Nanobody design against a Nocardia FCD domain-containing protein

The target is an FCD domain-containing protein from Nocardia.

Target sequence: MTWTELHHRTEIVHTVLARAAIDPNDPALFAGIAELDTLFGGVDGLLRALANRWDNHLRVKLELAEIDGRTPLEAYLELAAEQPALRGLLDAHPAIGQTTRERALAR

Starting nanobody, numbered sequentially along the chain: EVQLVESGGGLVQPGGSLRLSCAASGGSFRFSIIGWFRQAPGKEREFVAAIDFFIGETAYADSVKGRFTISADNSKNTAYLQMNSLKPEDTAVYYCAKEVGRGFADWGQGTLVTVSS

Here is the predicted structure of the unmutated complex.
Amino acid sequence: MTWTELHHRTEIVHTVLARAAIDPNDPALFAGIAELDTLFGGVDGLLRALANRWDNHLRVKLELAEIDGRTPLEAYLELAAEQPALRGLLDAHPAIGQTTRERALAR
Amino acid sequence: EVQLVESGGGLVQPGGSLRLSCAASGGSFRFSIIGWFRQAPGKEREFVAAIDFFIGETAYADSVKGRFTISADNSKNTAYLQMNSLKPEDTAVYYCAKEVGRGFADWGQGTLVTVSS
Repeated sequence: MTWTELHHRTEIVHTVLARAAIDPNDPALFAGIAELDTLFGGVDGLLRALANRWDNHLRVKLELAEIDGRTPLEAYLELAAEQPALRGLLDAHPAIGQTTRERALAR
Repeated sequence: EVQLVESGGGLVQPGGSLRLSCAASGGSFRFSIIGWFRQAPGKEREFVAAIDFFIGETAYADSVKGRFTISADNSKNTAYLQMNSLKPEDTAVYYCAKEVGRGFADWGQGTLVTVSS
């Protein structure tokens, strides 16, 4: 991936998260993003990338929680408080935005 | 204000390895692209590698692909440049910087890498 492609992917992520911070259920959440199909393979591809990011950070939080004697729920709530726009976006798209690990913890 | 500090430079023989660090002081790299650049004597500063701290995606200059690896540790606000199979032409001052707009800013003071027998 070129630096130009990396830059454009990051801009798309920032745009969508900024919109989600205002309203994660906005029907125009993904509107007007010209390179979304090319750079992410569409909305589904973007949501999978964001879900994977959430899962990777949750995994680190869970590892630290085990060391510190904290519960998995406490680790989840910490990450949700740190990244409310990402959590809200993924909650609004549950068919794609939740991982198997996260679904097990949310029960 | 974010301030970036490079470390890990030194003298190494051709074929050797070094790991550079770029640590943030007074801020974080969240939602940032961090880039490594280098400047050899008498030459312009050139792009080496970049990483997006949010998703963790990377970009490399063709001259370093397969030899250098950029990585990030969000918990330490640090980017790393693992440099393997070093050549004399890799000799330069290496700088890290944070992307701002379509450019880079918050440059560190640099760390010297010398590849010489």

All structures and outcomes here are computed, not measured, with effects on binding inferred from scoring the modelled interfaces.

Round 1. Binder R30 hydrogen-bonds to the backbone of target E82, I33 rests against target L6, H7 and T10, and A50 grazes target W3 and L6. What do R30->H, I33->N and A50->D do together?

Prediction: The variant is expected to be a weaker binder, and the starting design remains the parent sequence. The complex cannot be modelled with confidence. Polar groups at 33 and 50 may suit the greasy target W3 and L6 poorly, but no substitution can be blamed individually.

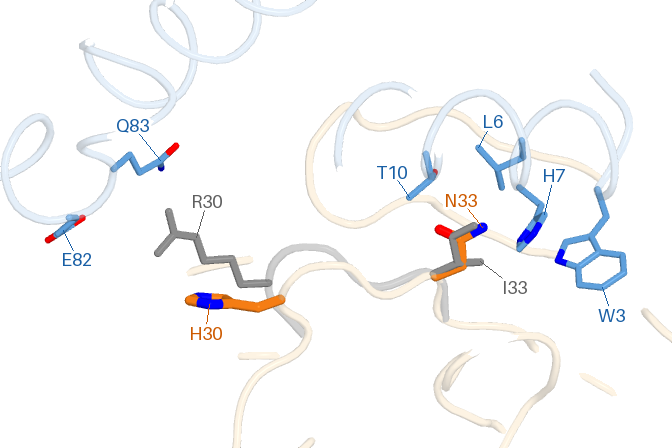
R30->H and I33->N are laid onto the earlier pose near target W3, L6, H7, T10 and E82, with old side chains gray, new ones orange and target residues blue. In every panel, a dashed line is a polar contact in that particular model; the text counts only contacts that most of the models share.

Round 2. In CDR2, binder I55 only brushes target V13. How does I55->L fare?

Prediction: It is superior by the score and is carried forward. L55 settles against target V13, F40 and R53. Leucine branches farther from the backbone than isoleucine, which probably helps it reach this largely nonpolar patch.

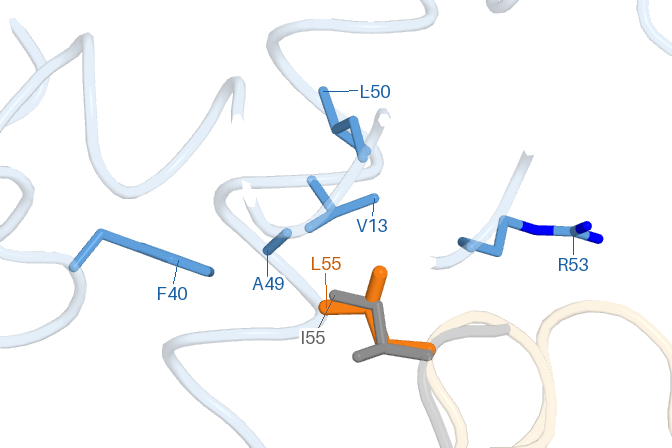
I55->L is shown with target V13, F40, A49, L50 and R53.

Round 3. Binder G56, also in CDR2, has no lasting contact with the target. What follows from G56->E?

Prediction: The score is essentially unchanged, and the parent sequence stays. The glutamate just skims target H57, perhaps too lightly to matter, while binder R102 gains a hydrogen bond to target H8.

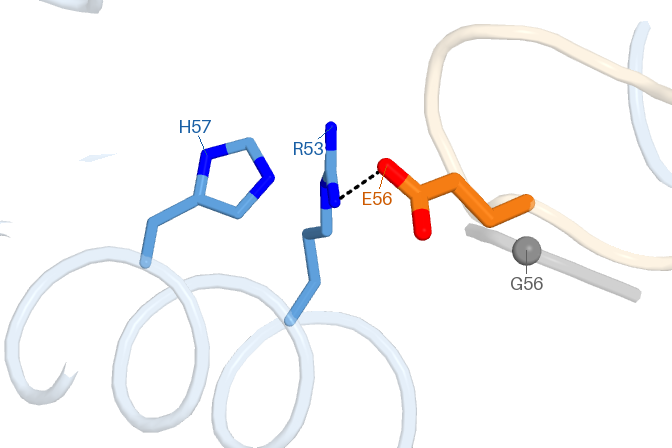
G56->E is shown with target R53 and H57.

Round 4. Binder A50 grazes target L6, A59 lies against target T2 and L6, and G101 in CDR3 lightly meets target H7. What is the effect of A50->Y, A59->I and G101->S?

Prediction: A weaker binder is expected, so none is kept. Y50 reaches target W3, I59 adds target M1, and binder D52 hydrogen-bonds to target T10. However, S101 has no stable contact, binder F47 loses target W3, and L55 loses target R53. The added bulk may displace existing contacts.

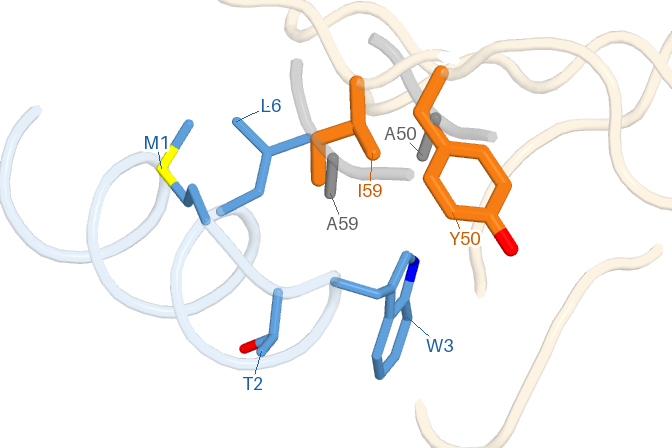
A59->I and A50->Y appear beside target M1, T2, W3 and L6.

Round 5. Binder G56 makes no persistent contact. In CDR3, E99 touches and hydrogen-bonds to target H7, and F104 leans on target W3. How do G56->E, E99->N and F104->W perform?

Prediction: This variant is expected to be a stronger binder and becomes the parent sequence. E56 now forms a salt bridge with target R53. N99, W104, I33 and A50 of the binder all meet target W3, and D52 hydrogen-bonds to target T10. Fuller enclosure of W3 may help. G56->E made no difference alone, so the gain seems to need at least one CDR3 substitution.

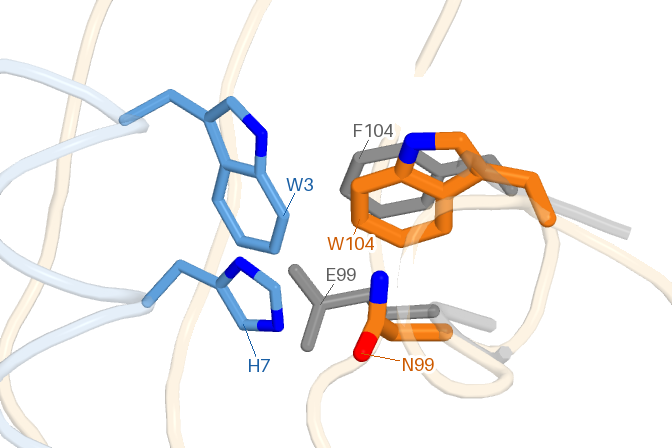
E99->N and F104->W appear beside target W3 and H7.

Round 6. Binder F31 brushes target H14 and L17, D52 touches target L6 and hydrogen-bonds to T10, and F53 has no regular target contact. What comes of F31->K, D52->T and F53->Y?

Prediction: The result is far inferior by the score and is discarded. K31 skims target H14, Y53 makes a backbone hydrogen bond to target R53, and T52 keeps target L6 but not the bond to T10. Binder A59 also loses target W3, and G101 its backbone bond to target H7. These losses may explain the drop, though the substitutions cannot be separated.

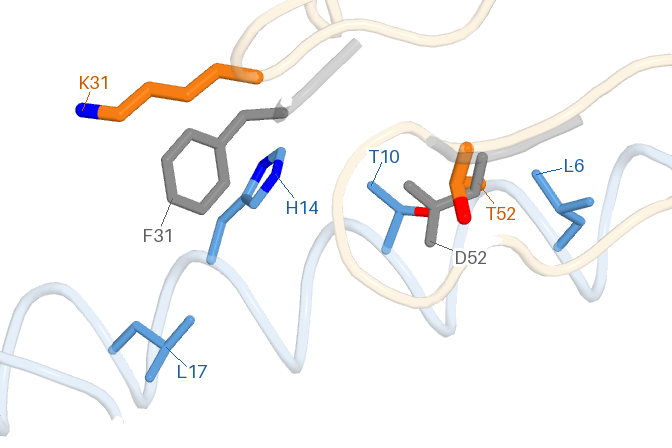
D52->T and F31->K are shown with target L6, T10, H14 and L17.

Round 7. Binder F31, in CDR1, sits in light contact with target H14 and L17. What does F31->W change?

Prediction: The variant scores about level with the parent sequence and is not adopted. W31 rests on target L17 and makes a backbone hydrogen bond to target H14. The site appears to accept a larger ring without rewarding it.

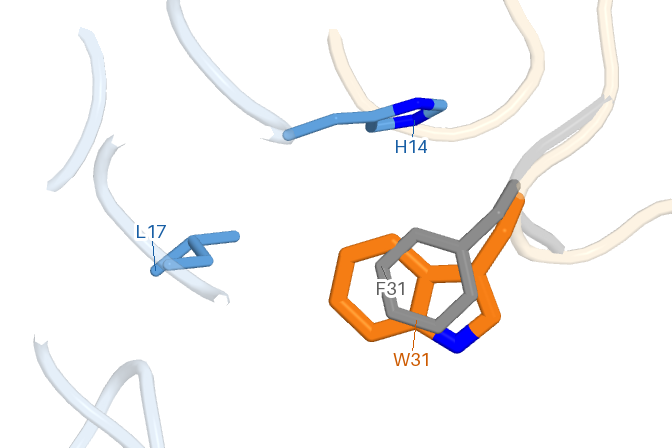
F31->W is shown with target H14 and L17.

Round 8. In CDR2, binder F54 covers target V13 and L17 and makes a backbone hydrogen bond to target R53. How does F54->E compare?

Prediction: It is expected to be a much weaker binder, and F54 stays. E54 keeps the backbone bond and adds a salt bridge to target R53, but leaves V13 and L17. Binder L55 loses target F40, and G101 its bond to target H7. An ion pair apparently cannot replace the ring's hydrophobic packing.

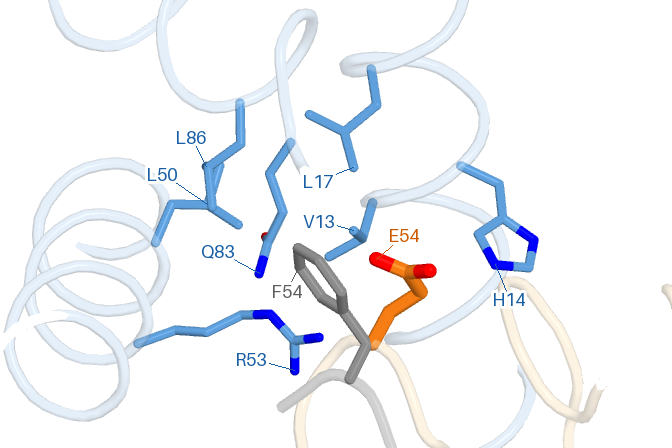
F54->E is shown with target residues including V13, L17, L50 and R53.

Round 9. Binder R30 hydrogen-bonds to the backbone of target E82, E56 pairs with target R53, and A59 nestles against target M1, T2, W3 and L6. What do R30->F, E56->L and A59->K bring?

Prediction: By the score the variant is far inferior, so it is dropped. No reliable binding arrangement emerges. Removing the salt bridge and crowding position 59 with a long, charged side chain are both plausible causes.

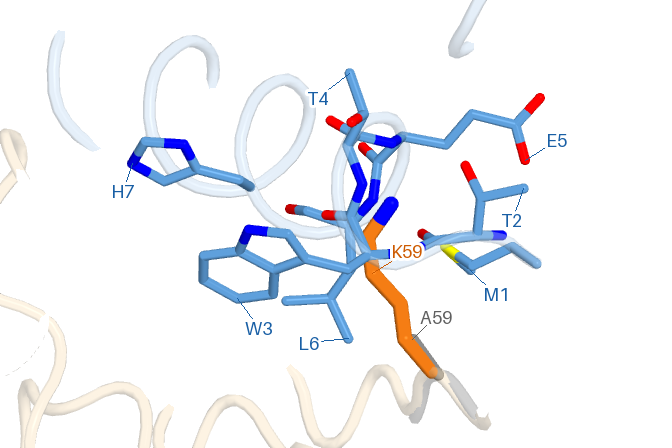
A59->K, laid onto the earlier pose, is shown with target M1 through H7.

Round 10. Binder N99, in CDR3, lies against target W3. What happens with N99->Y?

Prediction: Binding is expected to be about the same, and N99 is retained. Y99 touches target W3 and H7 and hydrogen-bonds to H7. Binder A59 loses target W3 and G101 its bond to target H7, so gains and losses may cancel.

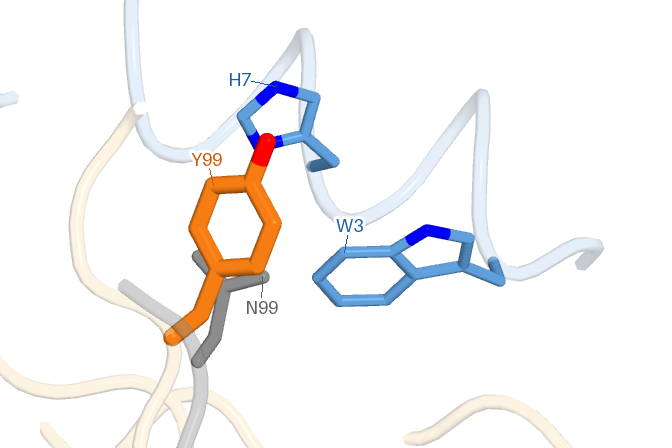
N99->Y appears beside target W3 and H7.

Round 11. Binder D52, in CDR2, touches target L6 and hydrogen-bonds to target T10. Where does D52->R lead?

Prediction: A much weaker binder is expected, and the parent sequence stands. The nanobody docks differently, with R52 only grazing target L73 and Y76. A long, positive side chain probably cannot fit where the short aspartate meets T10.

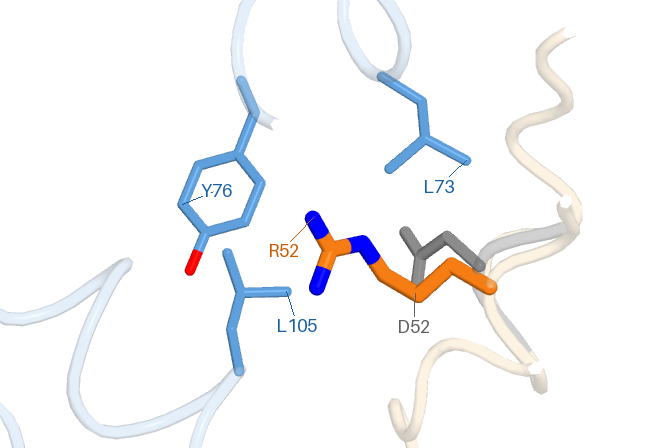
D52->R is shown with target L73, Y76 and L105, with the old binder laid onto the new pose.

Round 12. Binder F29, in CDR1, has no consistent contact with the target. What is the outcome of F29->L?

Prediction: The variant is superior by the score and becomes the parent sequence. L29 makes no consistent contact either, although binder N99 gains a hydrogen bond to target H7. Contacts at position 29 do not explain the gain, which might come through loop shape.

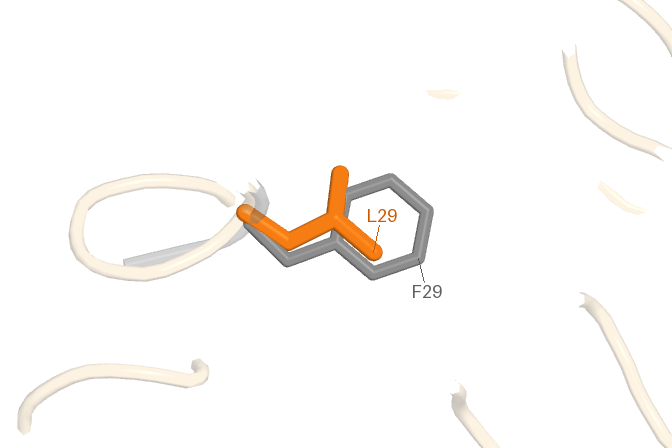
F29->L is shown with no target residue near enough to draw.

Round 13. Binder R30 skims target E82, E56 lies along target R53 in a salt bridge, and N99 touches target W3 and hydrogen-bonds to H7. How do R30->S, E56->G and N99->L fare?

Prediction: Together they are expected to give a weaker binder and are not kept. S30 and G56 lack stable contacts, L99 touches target W3 and H7 without the hydrogen bond, and binder G101 loses its bond to H7. New packing of binder F54 on target R53 and binder E57 on target L6 apparently does not offset the lost polar contacts.

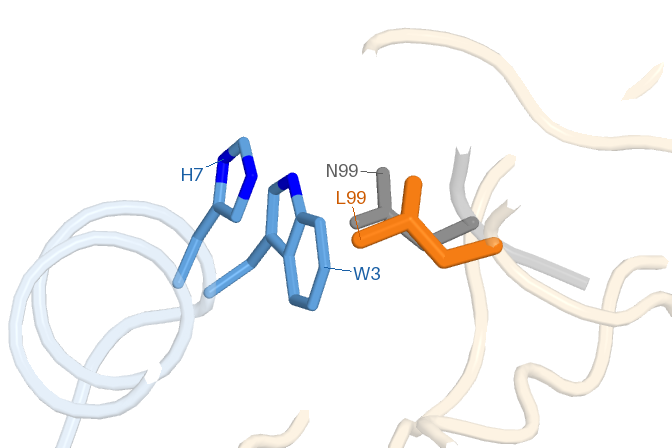
N99->L appears beside target W3 and H7.

Round 14. Binder I33, in CDR1, fits against target W3, L6, H7 and T10. What does I33->G do?

Prediction: It is far inferior by the score, and I33 stays. Glycine holds none of those contacts. Binder N99 shifts its packing from target W3 to H7, A50 loses W3, and L55 loses target R53. Removing the side chain likely leaves a cavity against the target helix.

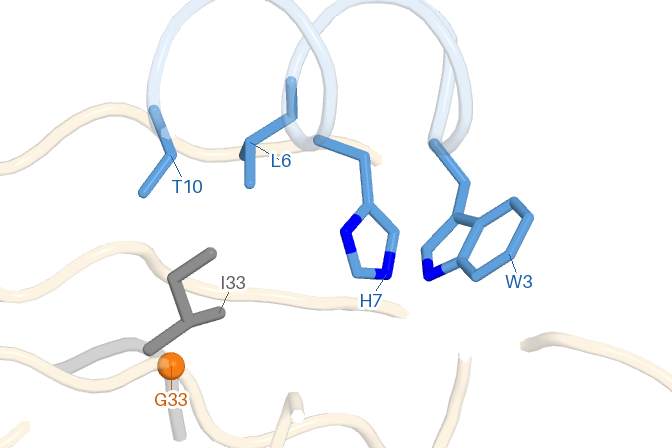
I33->G is shown with target W3, L6, H7 and T10.

Round 15. Binder A59, in CDR2, sits against target T2, W3 and L6. What follows from A59->M alone?

Prediction: The variant is expected to be a much weaker binder and is set aside. M59 keeps target W3 and L6 but not T2. Binder R30 gains a hydrogen bond to target Q83 and F31 settles on target H14 and L17, yet I33 loses target W3, and L55 and E56 stop packing against target R53. Extra bulk probably shifts the binder, consistent with the setbacks involving I59 and K59.

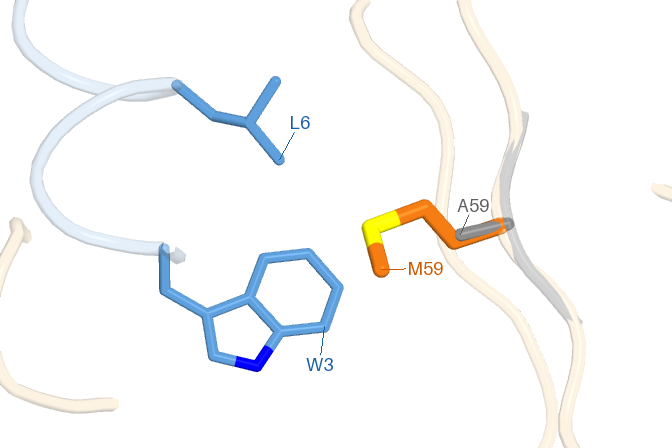
A59->M is shown with target W3 and L6, with the old binder laid onto the new pose.

Round 16. Binder T58, in CDR2, brushes target M1 and L6. What is the effect of T58->I?

Prediction: It is inferior by the score and is not adopted. I58 makes the same faint contacts, so they do not explain the decline. Binder E57 gains target L6, but I33 loses target H7, N99 its bond to H7, and L55 target R53, suggesting an indirect effect.

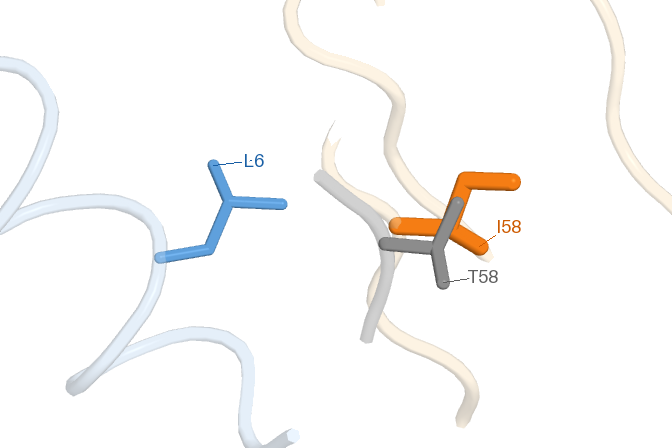
T58->I appears beside target L6.

The best design overall comes from round 12 and carries F29->L, I55->L, G56->E, E99->N and F104->W. It is expected to be a much stronger binder than the start, with a moderately confident modelled interface.

Final sequence: EVQLVESGGGLVQPGGSLRLSCAASGGSLRFSIIGWFRQAPGKEREFVAAIDFFLEETAYADSVKGRFTISADNSKNTAYLQMNSLKPEDTAVYYCAKNVGRGWADWGQGTLVTVSS

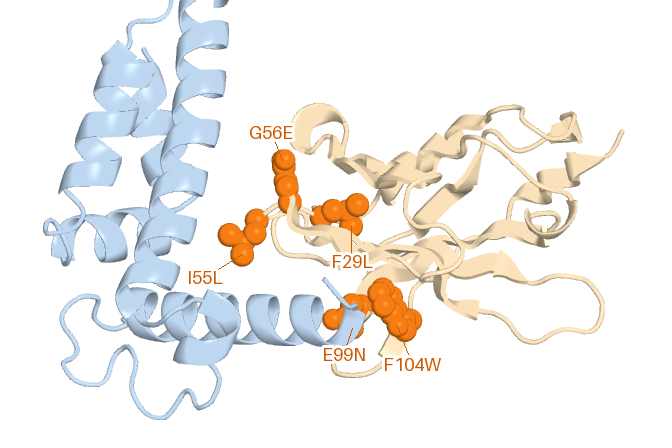
The final complex shows the target in pale blue and the binder in pale orange, with side chains that differ from the start as orange spheres.

The predictions favor close packing along the target helix bearing W3, L6, H7 and T10. Binder I33 spans all four, while F47, A50, A59, N99 and W104 surround target W3. A second patch, around target V13 and L17, favors hydrophobic binder residues, with F54 covering both and L55 reaching V13.

Polar contacts complete the modelled interface. The short binder D52 hydrogen-bonds to target T10, N99 and the G101 backbone to target H7, and the F31 backbone to target H14. Acidic binder E56 and E57 pair with target R53 and R9, respectively, although E56 was part of a gain only in combination. Away from the interface, binder position 29 favors leucine over phenylalanine.

Tryptophan at binder position 31 and tyrosine at 99 appear tolerated without benefit. The predictions argue against removing the side chain at 33, putting arginine at 52, trading the ring at 54 for an acid, placing isoleucine at 58, or enlarging alanine 59.